Biochemist: A lysine on one of the target's helices stands out at this site, with its long hydrocarbon stem and charged tip. The target is a phosphohistidine phosphatase from Sphingobacterium, and the binder is a nanobody.

Target sequence: MDNSKKLYIIRHAKAETIPGINDFDRALTSDGIQQAKQVAAKLSAKLTLDENSMVISSPANRALQTTRIFLDVMGSSSFDIQIEETIYECTYKHMLSIINAIPDHVNHVLLFGHNPTLTDLVEYLTRKAAYLRTSSCAEIRLDGGFTFHMLSGNCADLVQIID

Starting nanobody: EVQLVESGGGLVQPGGSLRLSCAASGRTDNTNVMGWYRQAPGKGRELVAGISVAVGTTGYADSVKGRFTISRDNAKNTLYLQMNSLRPEDTAVYYCAFRVQLPGVPIPDFEEYWGQGTLVTVSS

Backbone model:
Amino acid sequence: MDNSKKLYIIRHAKAETIPGINDFDRALTSDGIQQAKQVAAKLSAKLTLDENSMVISSPANRALQTTRIFLDVMGSSSFDIQIEETIYECTYKHMLSIINAIPDHVNHVLLFGHNPTLTDLVEYLTRKAAYLRTSSCAEIRLDGGFTFHMLSGNCADLVQIID
Amino acid sequence: EVQLVESGGGLVQPGGSLRLSCAASGRTDNTNVMGWYRQAPGKGRELVAGISVAVGTTGYADSVKGRFTISRDNAKNTLYLQMNSLRPEDTAVYYCAFRVQLPGVPIPDFEEYWGQGTLVTVSS
């Protein structure tokens, strides 16, 4: 049995670019909504959220919309979303600090955010250059002996990109 | 600002033991993660054992669990790796690494410091 902890790093789905709209407030396109549903369905086939799961999201509208679509498709519409204000404009080092604060009982984490930061984080953790398209989900597995508290460079495996 | 010096590597027969030491100097008071990594020829660097200082927990790669023990001596500012039941596949250059939080920064950041490495060869 694989008791390894897993981190699912998800880039928000395609968002509108409308002149005059604040970047923070940009909403998903109709294509972006459909994209998020398709990826979320694939993730739902292999992951069920429970009390040992966490969902963390950027406060940006497009990220929260993506997060809510994933949770709805996964049958978890009421699951608590931990909104981290600083993810909107952060480095991968800051995202790592957020991950390092995740309690030991948590086994599965969904983390929604933005490029290039998410792509940089995947490369730092796994040493695999993996560009994340909108709505893509990088499935990352920690070696069974390690926790989120000690997650650092070169200590996790990139299992796949779900897109 | 932080310097790490590994020692204790060498040639050992399969089934033998070695103890690696990592002497740290400089500004180490905000270290939140310490670890031993190894890099075998032709392979990437991998984490072997780690300590989360804030939580006080240790972790080990599956390949070394039960054989290796990470420990620290705060008074000497030294990190250790006790390696028992050594196997030929444990042959590698071993590096210690400290991750040090930057104090006073509104957005969390860190610096990573590495030693120069110490060679462990497990061979009959």

With each chain numbered sequentially, not by an antibody scheme, how do the two meet?

Structural biologist: The structures are all models, so every effect on binding is a prediction, not a measurement. That lysine is Lys93, and the nanobody's CDR3 loop meets it along with target His94, Leu96, Asn100 and Tyr124. CDR2 rests on target His149 and Met150, while the framework covers target Phe146 and Cys155.

Biochemist: What does Val55His/Pro108Asn do to the nanobody?

Structural biologist: Val55 lies against target His149, and Pro108 against target His94 and Ser97. Predicted affinity is about unchanged, so the starting design remains the reference, the best so far, on which each variant is built. His55 keeps the His149 contact, while Asn108 gives up His94 and hydrogen-bonds to Ser97, possibly an even trade.

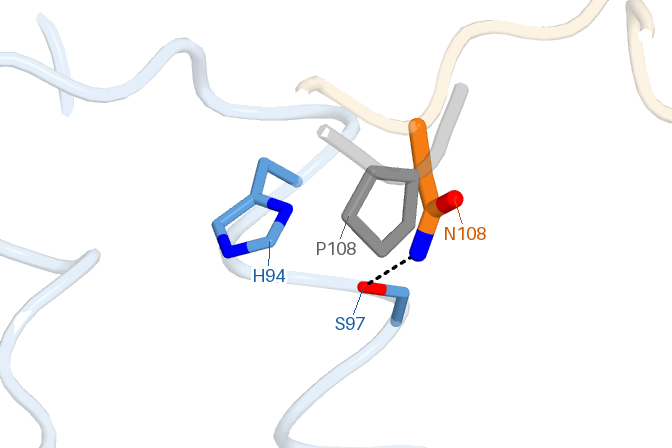
Pro108Asn is shown with the old side chain in gray, the new one in orange, and target His94 and Ser97 in blue. Throughout, dashed lines are the polar contacts of just the one model drawn; the description keeps to bonds found in a majority of the models.

Biochemist: And Val55Asn/Thr58Asn/Ile107Val/Asp109Asn?

Structural biologist: On the target, Val55 touches His149, Thr58 grazes Met150, Ile107 rests on His94, and Asp109 forms a salt bridge with Lys93. The variant is level with the reference in silico and is not kept. Asn55 hydrogen-bonds to His149 and Asn109 to Lys93, while Asn58 and Val107 only brush their partners. A neutral hydrogen bond may be able to replace the salt bridge, at least in this combination.

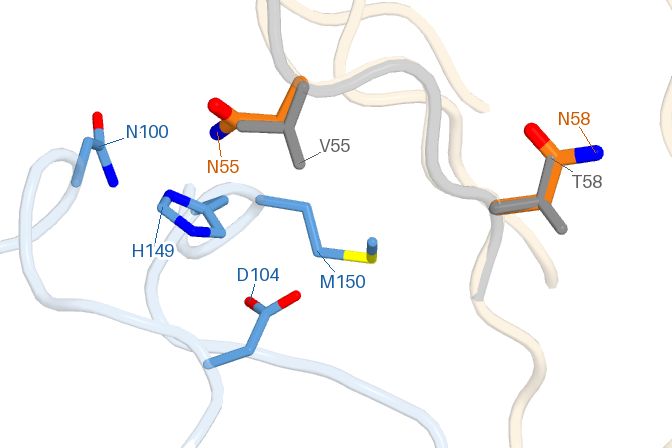
Val55Asn and Thr58Asn appear with target Asn100, Asp104, His149 and Met150.

Biochemist: What about Arg99His in CDR3?

Structural biologist: Arg99 hydrogen-bonds to target Asn100, Ser152 and the backbone of Leu151. Predicted affinity falls with the substitution. His99 retains only the bond to Ser152, probably because its short ring cannot span the partners that arginine's long arm and branched tip reach.

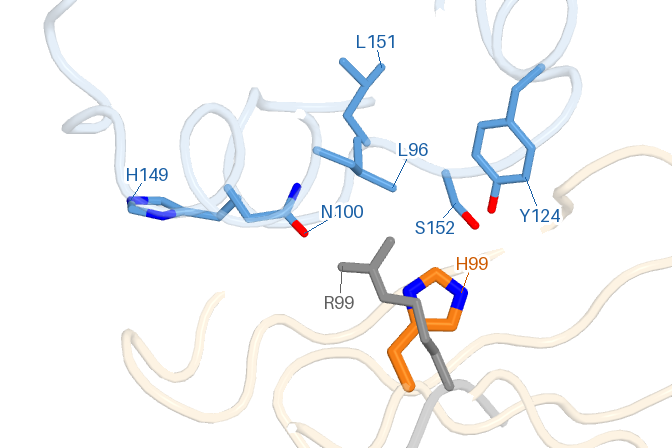
Arg99His is drawn among target residues including Asn100, Leu151 and Ser152.

Biochemist: How does Gly59Lys/Phe110Trp fare?

Structural biologist: Gly59 in CDR2 skims target Gly145, Phe146 and Met150. Phe110 nestles against target Lys93 and Leu96, and its backbone hydrogen-bonds to that lysine. The pair is computed to be strongly unfavorable. No reliable binding pose emerges, so there are no new contacts to read. Added bulk at either position could be responsible.

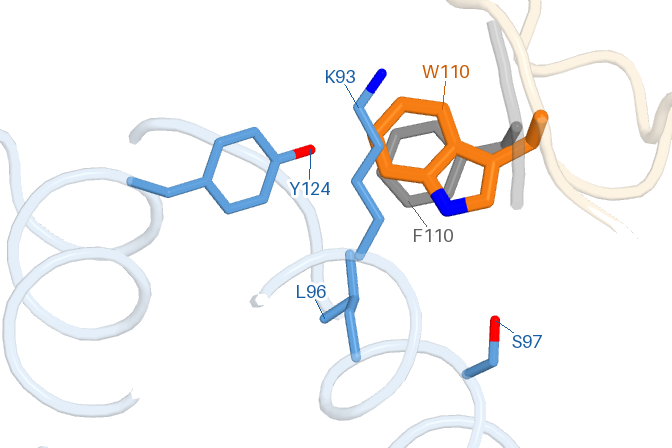
Phe110Trp is laid onto the reference pose beside target Lys93, Leu96, Ser97 and Tyr124.

Biochemist: What happens with Asp109Lys?

Structural biologist: Asp109 pairs with the charge of target Lys93. Predicted affinity falls sharply. Lys109 finds no stable partner, and the neighboring Phe110 loses its backbone bond to Lys93. Since asparagine is tolerated here in an earlier combination, repulsion between the lysines is a likelier cause than the missing negative charge alone.

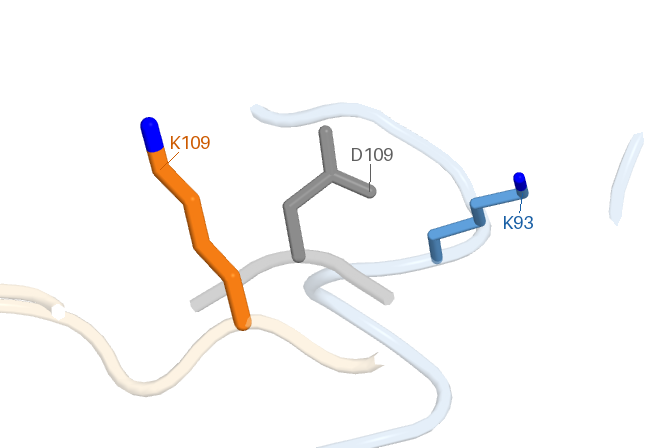
Asp109Lys is shown with target Lys93.

Biochemist: And Ser52Asp/Phe110Ile?

Structural biologist: Ser52 in CDR2 sits against target His149 and Met150, and Phe110 against target Lys93 and Leu96. This variant underperforms in silico. Asp52 adds hydrogen bonds to target Thr147 and His149, but Ile110 merely grazes target Ser97. Losing the ring's packing may outweigh the new bonds, though the substitutions cannot be judged separately.

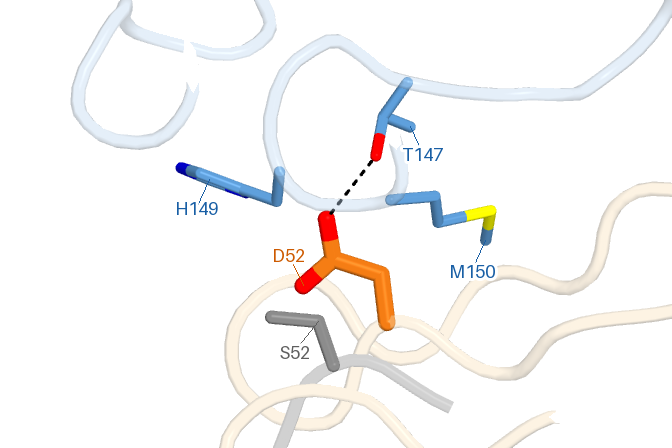
Ser52Asp appears beside target Thr147, His149 and Met150.

Biochemist: What comes of Val55Leu/Glu112Leu?

Structural biologist: Val55 contacts target His149, and Glu112 in CDR3 both leans on target Tyr124 and hydrogen-bonds to it. There is a large fall in predicted affinity, and the nanobody cannot be placed with confidence. Leucine's side chain cannot make that hydrogen bond, and position 55 accepts other residues, so I suspect position 112, without proof.

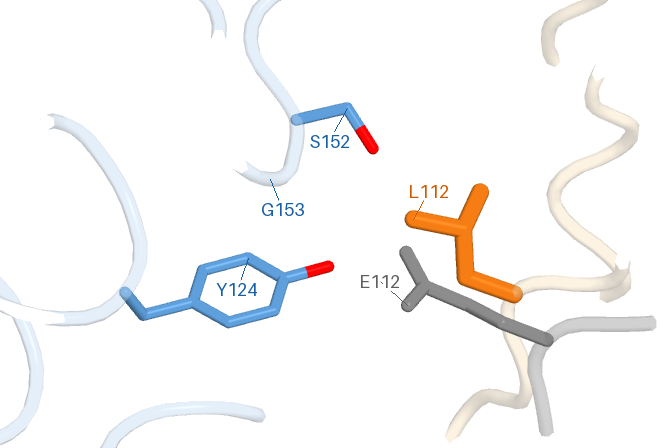
Glu112Leu is drawn with target Tyr124, Ser152 and Gly153.

Biochemist: What does Phe110Thr do by itself?

Structural biologist: It replaces the ring lying against target Lys93 and Leu96, and is computed to be highly unfavorable. Thr110 makes only glancing contact with target Ser97. Farther away, binder Val55 leaves target His149 and binder Ala61 leaves target Phe146. This suggests that the phenylalanine helps seat the whole nanobody, which a small polar side chain cannot do.

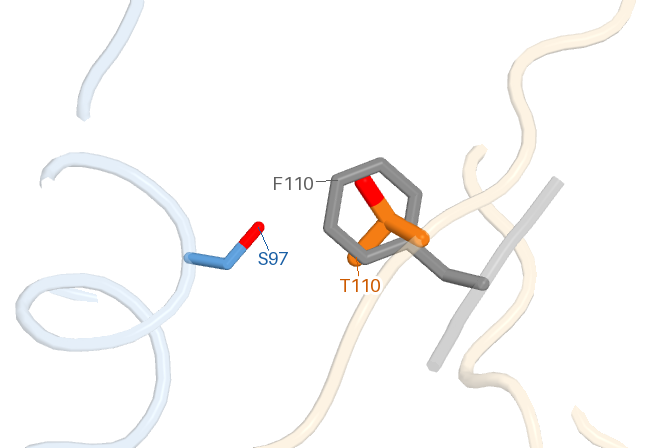
Phe110Thr is shown near target Ser97, with the old binder laid onto the new pose.

Biochemist: And Ser52Tyr?

Structural biologist: The serine fits against target His149 and Met150. With tyrosine, predicted affinity falls steeply. Tyr52 touches His149 but not Met150, and binder Val55 loses its own contact with His149. The large ring probably disturbs how closely CDR2 fits.

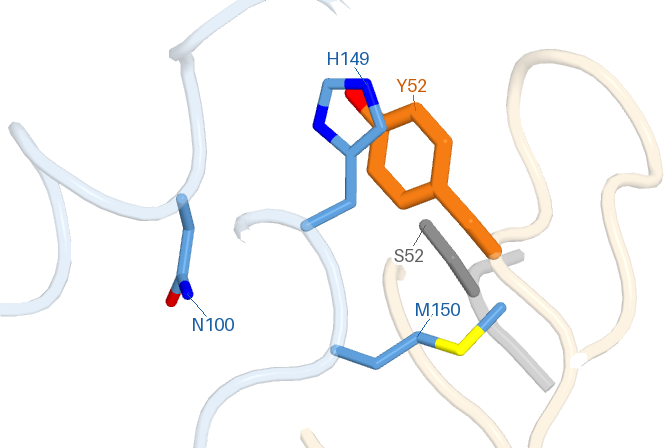
Ser52Tyr appears with target Asn100, His149 and Met150.

Biochemist: How about Thr57Val/Gly59His/Ile107Phe/Phe110His?

Structural biologist: Thr57 lightly touches target Asp104 and Met150, and Gly59 skims the target loop around Phe146. Ile107 rests on target His94, and Phe110 on target Lys93 and Leu96. The variant underperforms by a wide margin in silico and has no dependable pose. Replacing Phe110 with a polar ring is a plausible cause, but any of the substitutions could contribute.

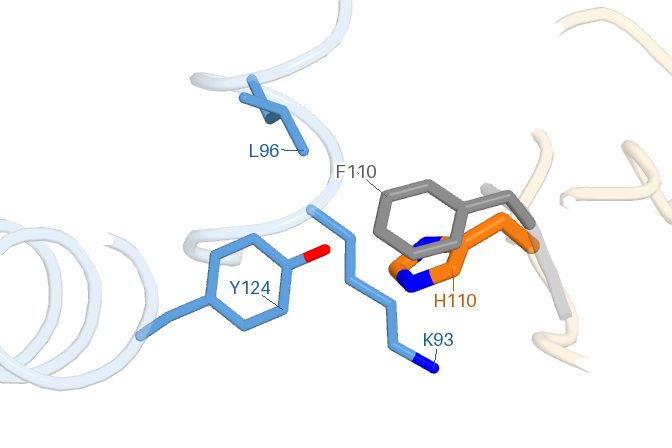
Phe110His is overlaid on the reference pose with target Lys93, Leu96 and Tyr124.

Biochemist: What happens with Val55Pro/Ile107Tyr?

Structural biologist: Each old residue lies against a target histidine, Val55 on His149 and Ile107 on His94. Predicted affinity rises, and this variant becomes the reference. Pro55 and Tyr107 keep those partners, and binder Phe110 now also reaches target Tyr124. Proline may stiffen CDR2, and tyrosine offers His94 a broad aromatic face, but neither can be credited alone.

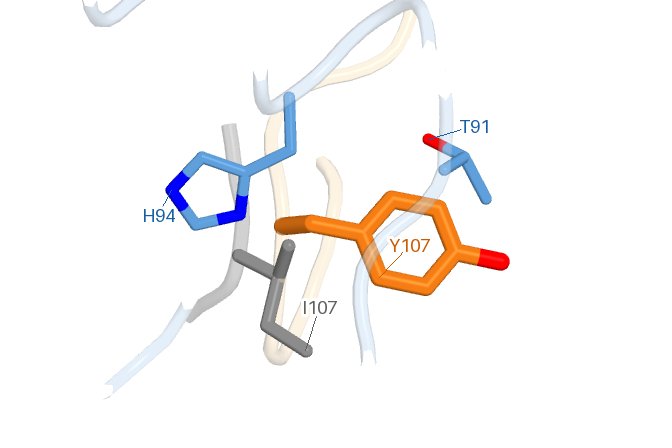
Ile107Tyr is drawn beside target Thr91 and His94.

Biochemist: And Glu112Asp on that background?

Structural biologist: Glu112 touches and hydrogen-bonds to target Tyr124. The substitution is computed to be favorable and joins the reference. Asp112 makes the same contacts, so they do not explain the gain. Perhaps the shorter side chain gives up less freedom of movement in forming the bond.

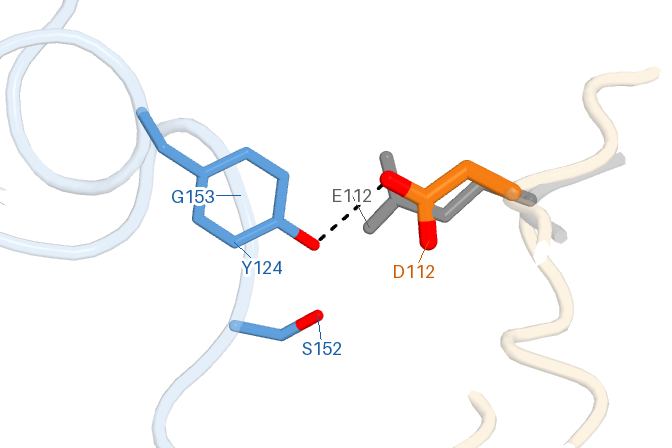
Glu112Asp is shown with target Tyr124, Ser152 and Gly153.

Biochemist: What about Ser52Thr/Phe110Pro?

Structural biologist: Ser52 meets target His149 and Met150, while Phe110 now lies among target Lys93, Leu96 and Tyr124. Predicted affinity falls a long way. Pro110 has no lasting contact with the target, and Thr52 keeps only His149. Proline both removes the aromatic ring and constrains the backbone, which likely matters, though threonine may share the blame.

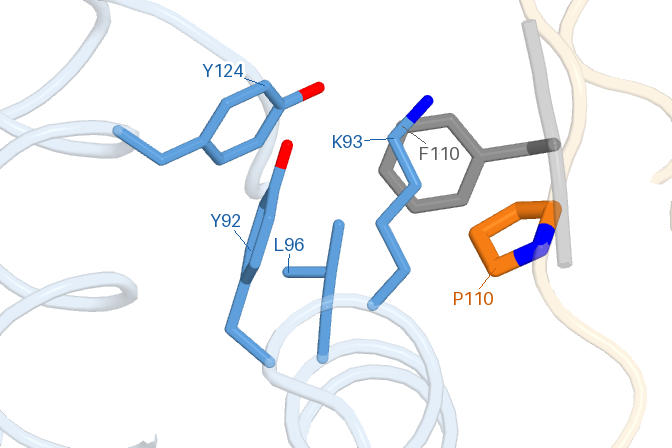
Phe110Pro appears with target Tyr92, Lys93, Leu96 and Tyr124.

Biochemist: How does Pro108Trp/Phe110Met compare?

Structural biologist: Pro108 rests on target His94 and Ser97, close to where Phe110 meets Lys93, Leu96 and Tyr124. The variant badly underperforms in silico, and its placement is too uncertain to give contacts. Flexible methionine may be a poor stand-in for a flat ring, or tryptophan may distort the loop.

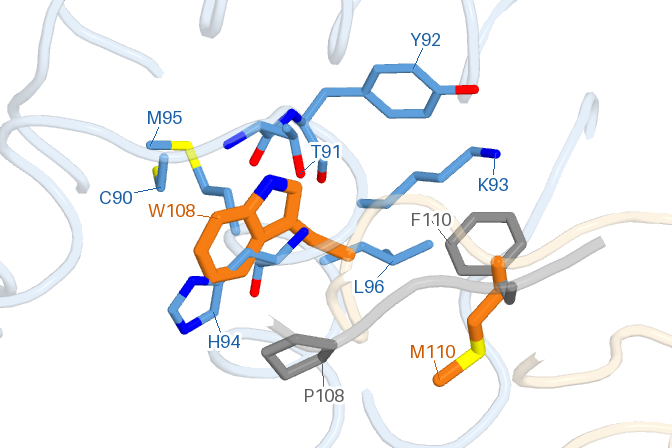
Pro108Trp/Phe110Met is laid onto the reference pose along target Cys90 through Leu96.

Biochemist: And Val33Ile in CDR1?

Structural biologist: In the reference, Val33 touches target Met150. The substitution is computed to be about neutral and is not adopted. Ile33 holds the same hydrophobic contact, so the extra carbon seems to fit without adding much. Binder Ser52 loses touch with Met150, and binder Arg99 loses its bond to target Ser152.

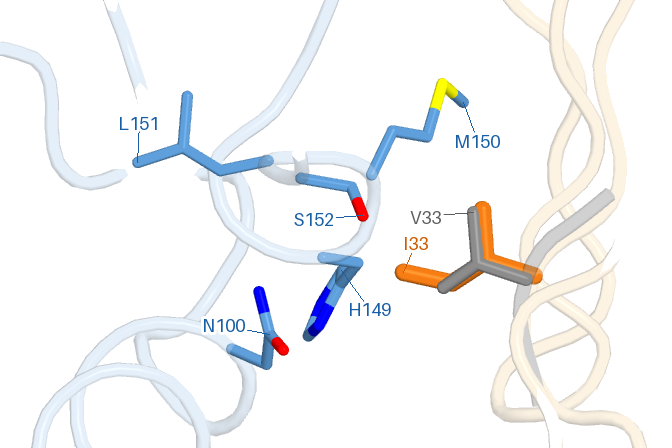
Val33Ile is drawn with target Asn100 and His149 through Ser152.

Biochemist: What does Asn32Gln/Val33Ile/Ala54Arg/Gly56Asn do?

Structural biologist: Of these CDR1 and CDR2 residues, only Val33 has a steady target partner, Met150. The variant outperforms the reference in silico and takes its place. Ile33 stays on Met150, the other new residues make no stable target contact, and binder Pro108 comes away from target His94 and Ser97. The contacts do not account for the gain. Val33Ile alone is neutral, so the others presumably contribute, perhaps through loop shape.

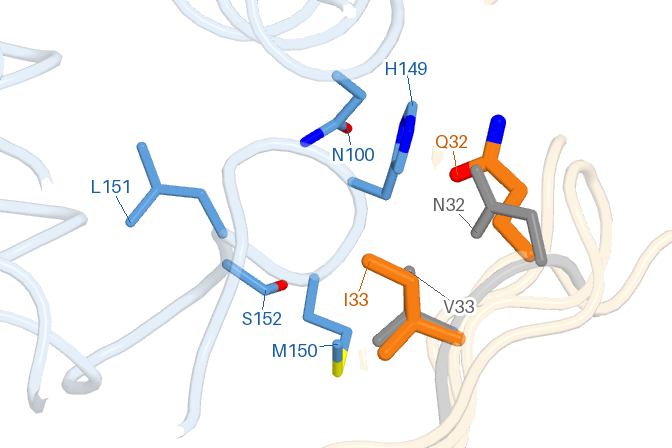
Val33Ile and Asn32Gln appear with target Asn100 and His149 through Ser152.

Biochemist: What about Thr58Tyr/Phe110Arg?

Structural biologist: Thr58 grazes target Met150, and Phe110 still sits among target Lys93, Leu96 and Tyr124. The pair is computed to be very unfavorable. The nanobody shifts, with Arg110 keeping Leu96 and bonding to target Asn100 but leaving Lys93 and Tyr124. Tyr58 only brushes target Gly145 and Met150. A positive side chain probably suits the spot beside Lys93 poorly, although its effect is not isolated.

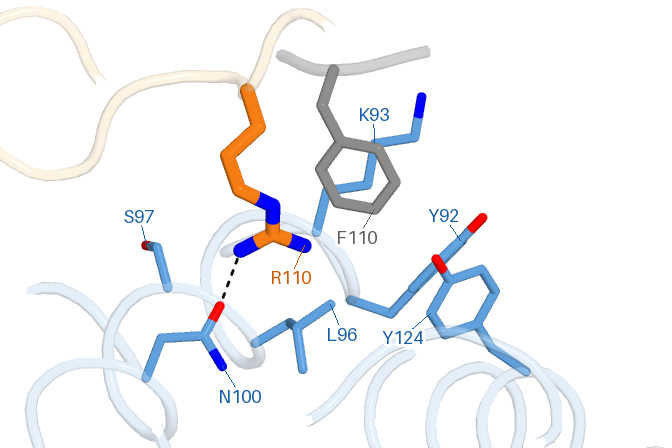
Phe110Arg is shown among target residues including Lys93, Leu96, Asn100 and Tyr124.

Biochemist: And Gly50Arg?

Structural biologist: Gly50 in CDR2 is just within reach of target Phe146 and Met150. Predicted affinity falls greatly. Arg50 presses against both and hydrogen-bonds to the Met150 backbone, yet binder Tyr107 loses the contacts it has in the reference with target Thr86 and Cys90. Making room for arginine may upset the fit elsewhere, so new local contacts need not mean a better design.

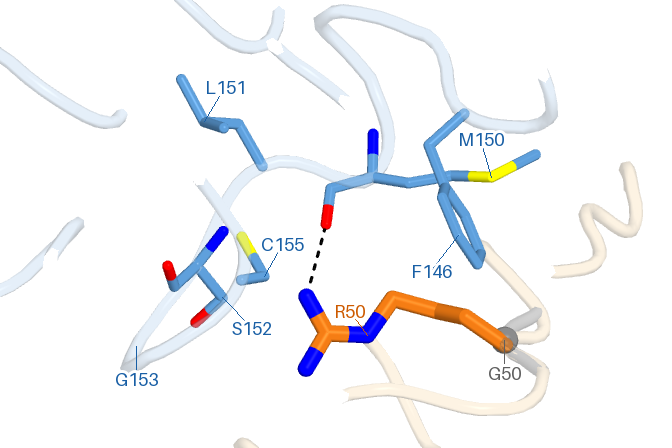
Gly50Arg is drawn with target residues including Phe146, Met150 and Cys155.

Biochemist: Which design comes out best overall?

Structural biologist: The reference carrying Asn32Gln/Val33Ile/Ala54Arg/Val55Pro/Gly56Asn/Ile107Tyr/Glu112Asp. It far outperforms the starting nanobody in silico, and its interface is predicted with confidence.

Final nanobody: EVQLVESGGGLVQPGGSLRLSCAASGRTDNTQIMGWYRQAPGKGRELVAGISVRPNTTGYADSVKGRFTISRDNAKNTLYLQMNSLRPEDTAVYYCAFRVQLPGVPYPDFEDYWGQGTLVTVSS

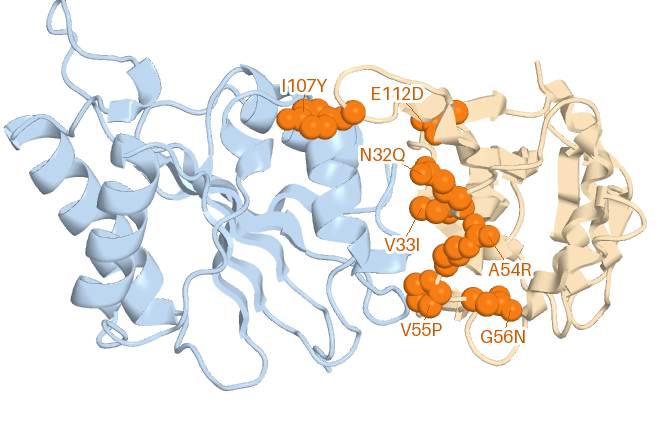
The whole final complex shows the target in pale blue, the binder in pale orange, and side chains that differ from the start as orange spheres.

Biochemist: So what does this target want from a binder?

Structural biologist: The predictions favor a CDR3 built around Phe110, set against target Lys93, Leu96 and Tyr124. Every variant replacing it does worse, though only threonine is tried alone. They also favor arginine at 99 to reach target Asn100, Leu151 and Ser152, aspartate or perhaps asparagine at 109 for Lys93, and aspartate over glutamate at 112 for Tyr124. Tyr107 and Pro55 are favored as a pair against the target's histidines. Either valine or isoleucine at 33 suits target Met150, and Gln32, Arg54 and Asn56 are supported only as a group with Ile33.

In the framework, Leu47 and Ala61 cover target Phe146, and Tyr37 bonds to the backbone of target Gly153, but no variant tests them. The predictions argue against lysine at 109, against bulk where Gly50 and Ser52 approach the target and, less certainly, against a large residue at 59 or a hydrophobic one at 112.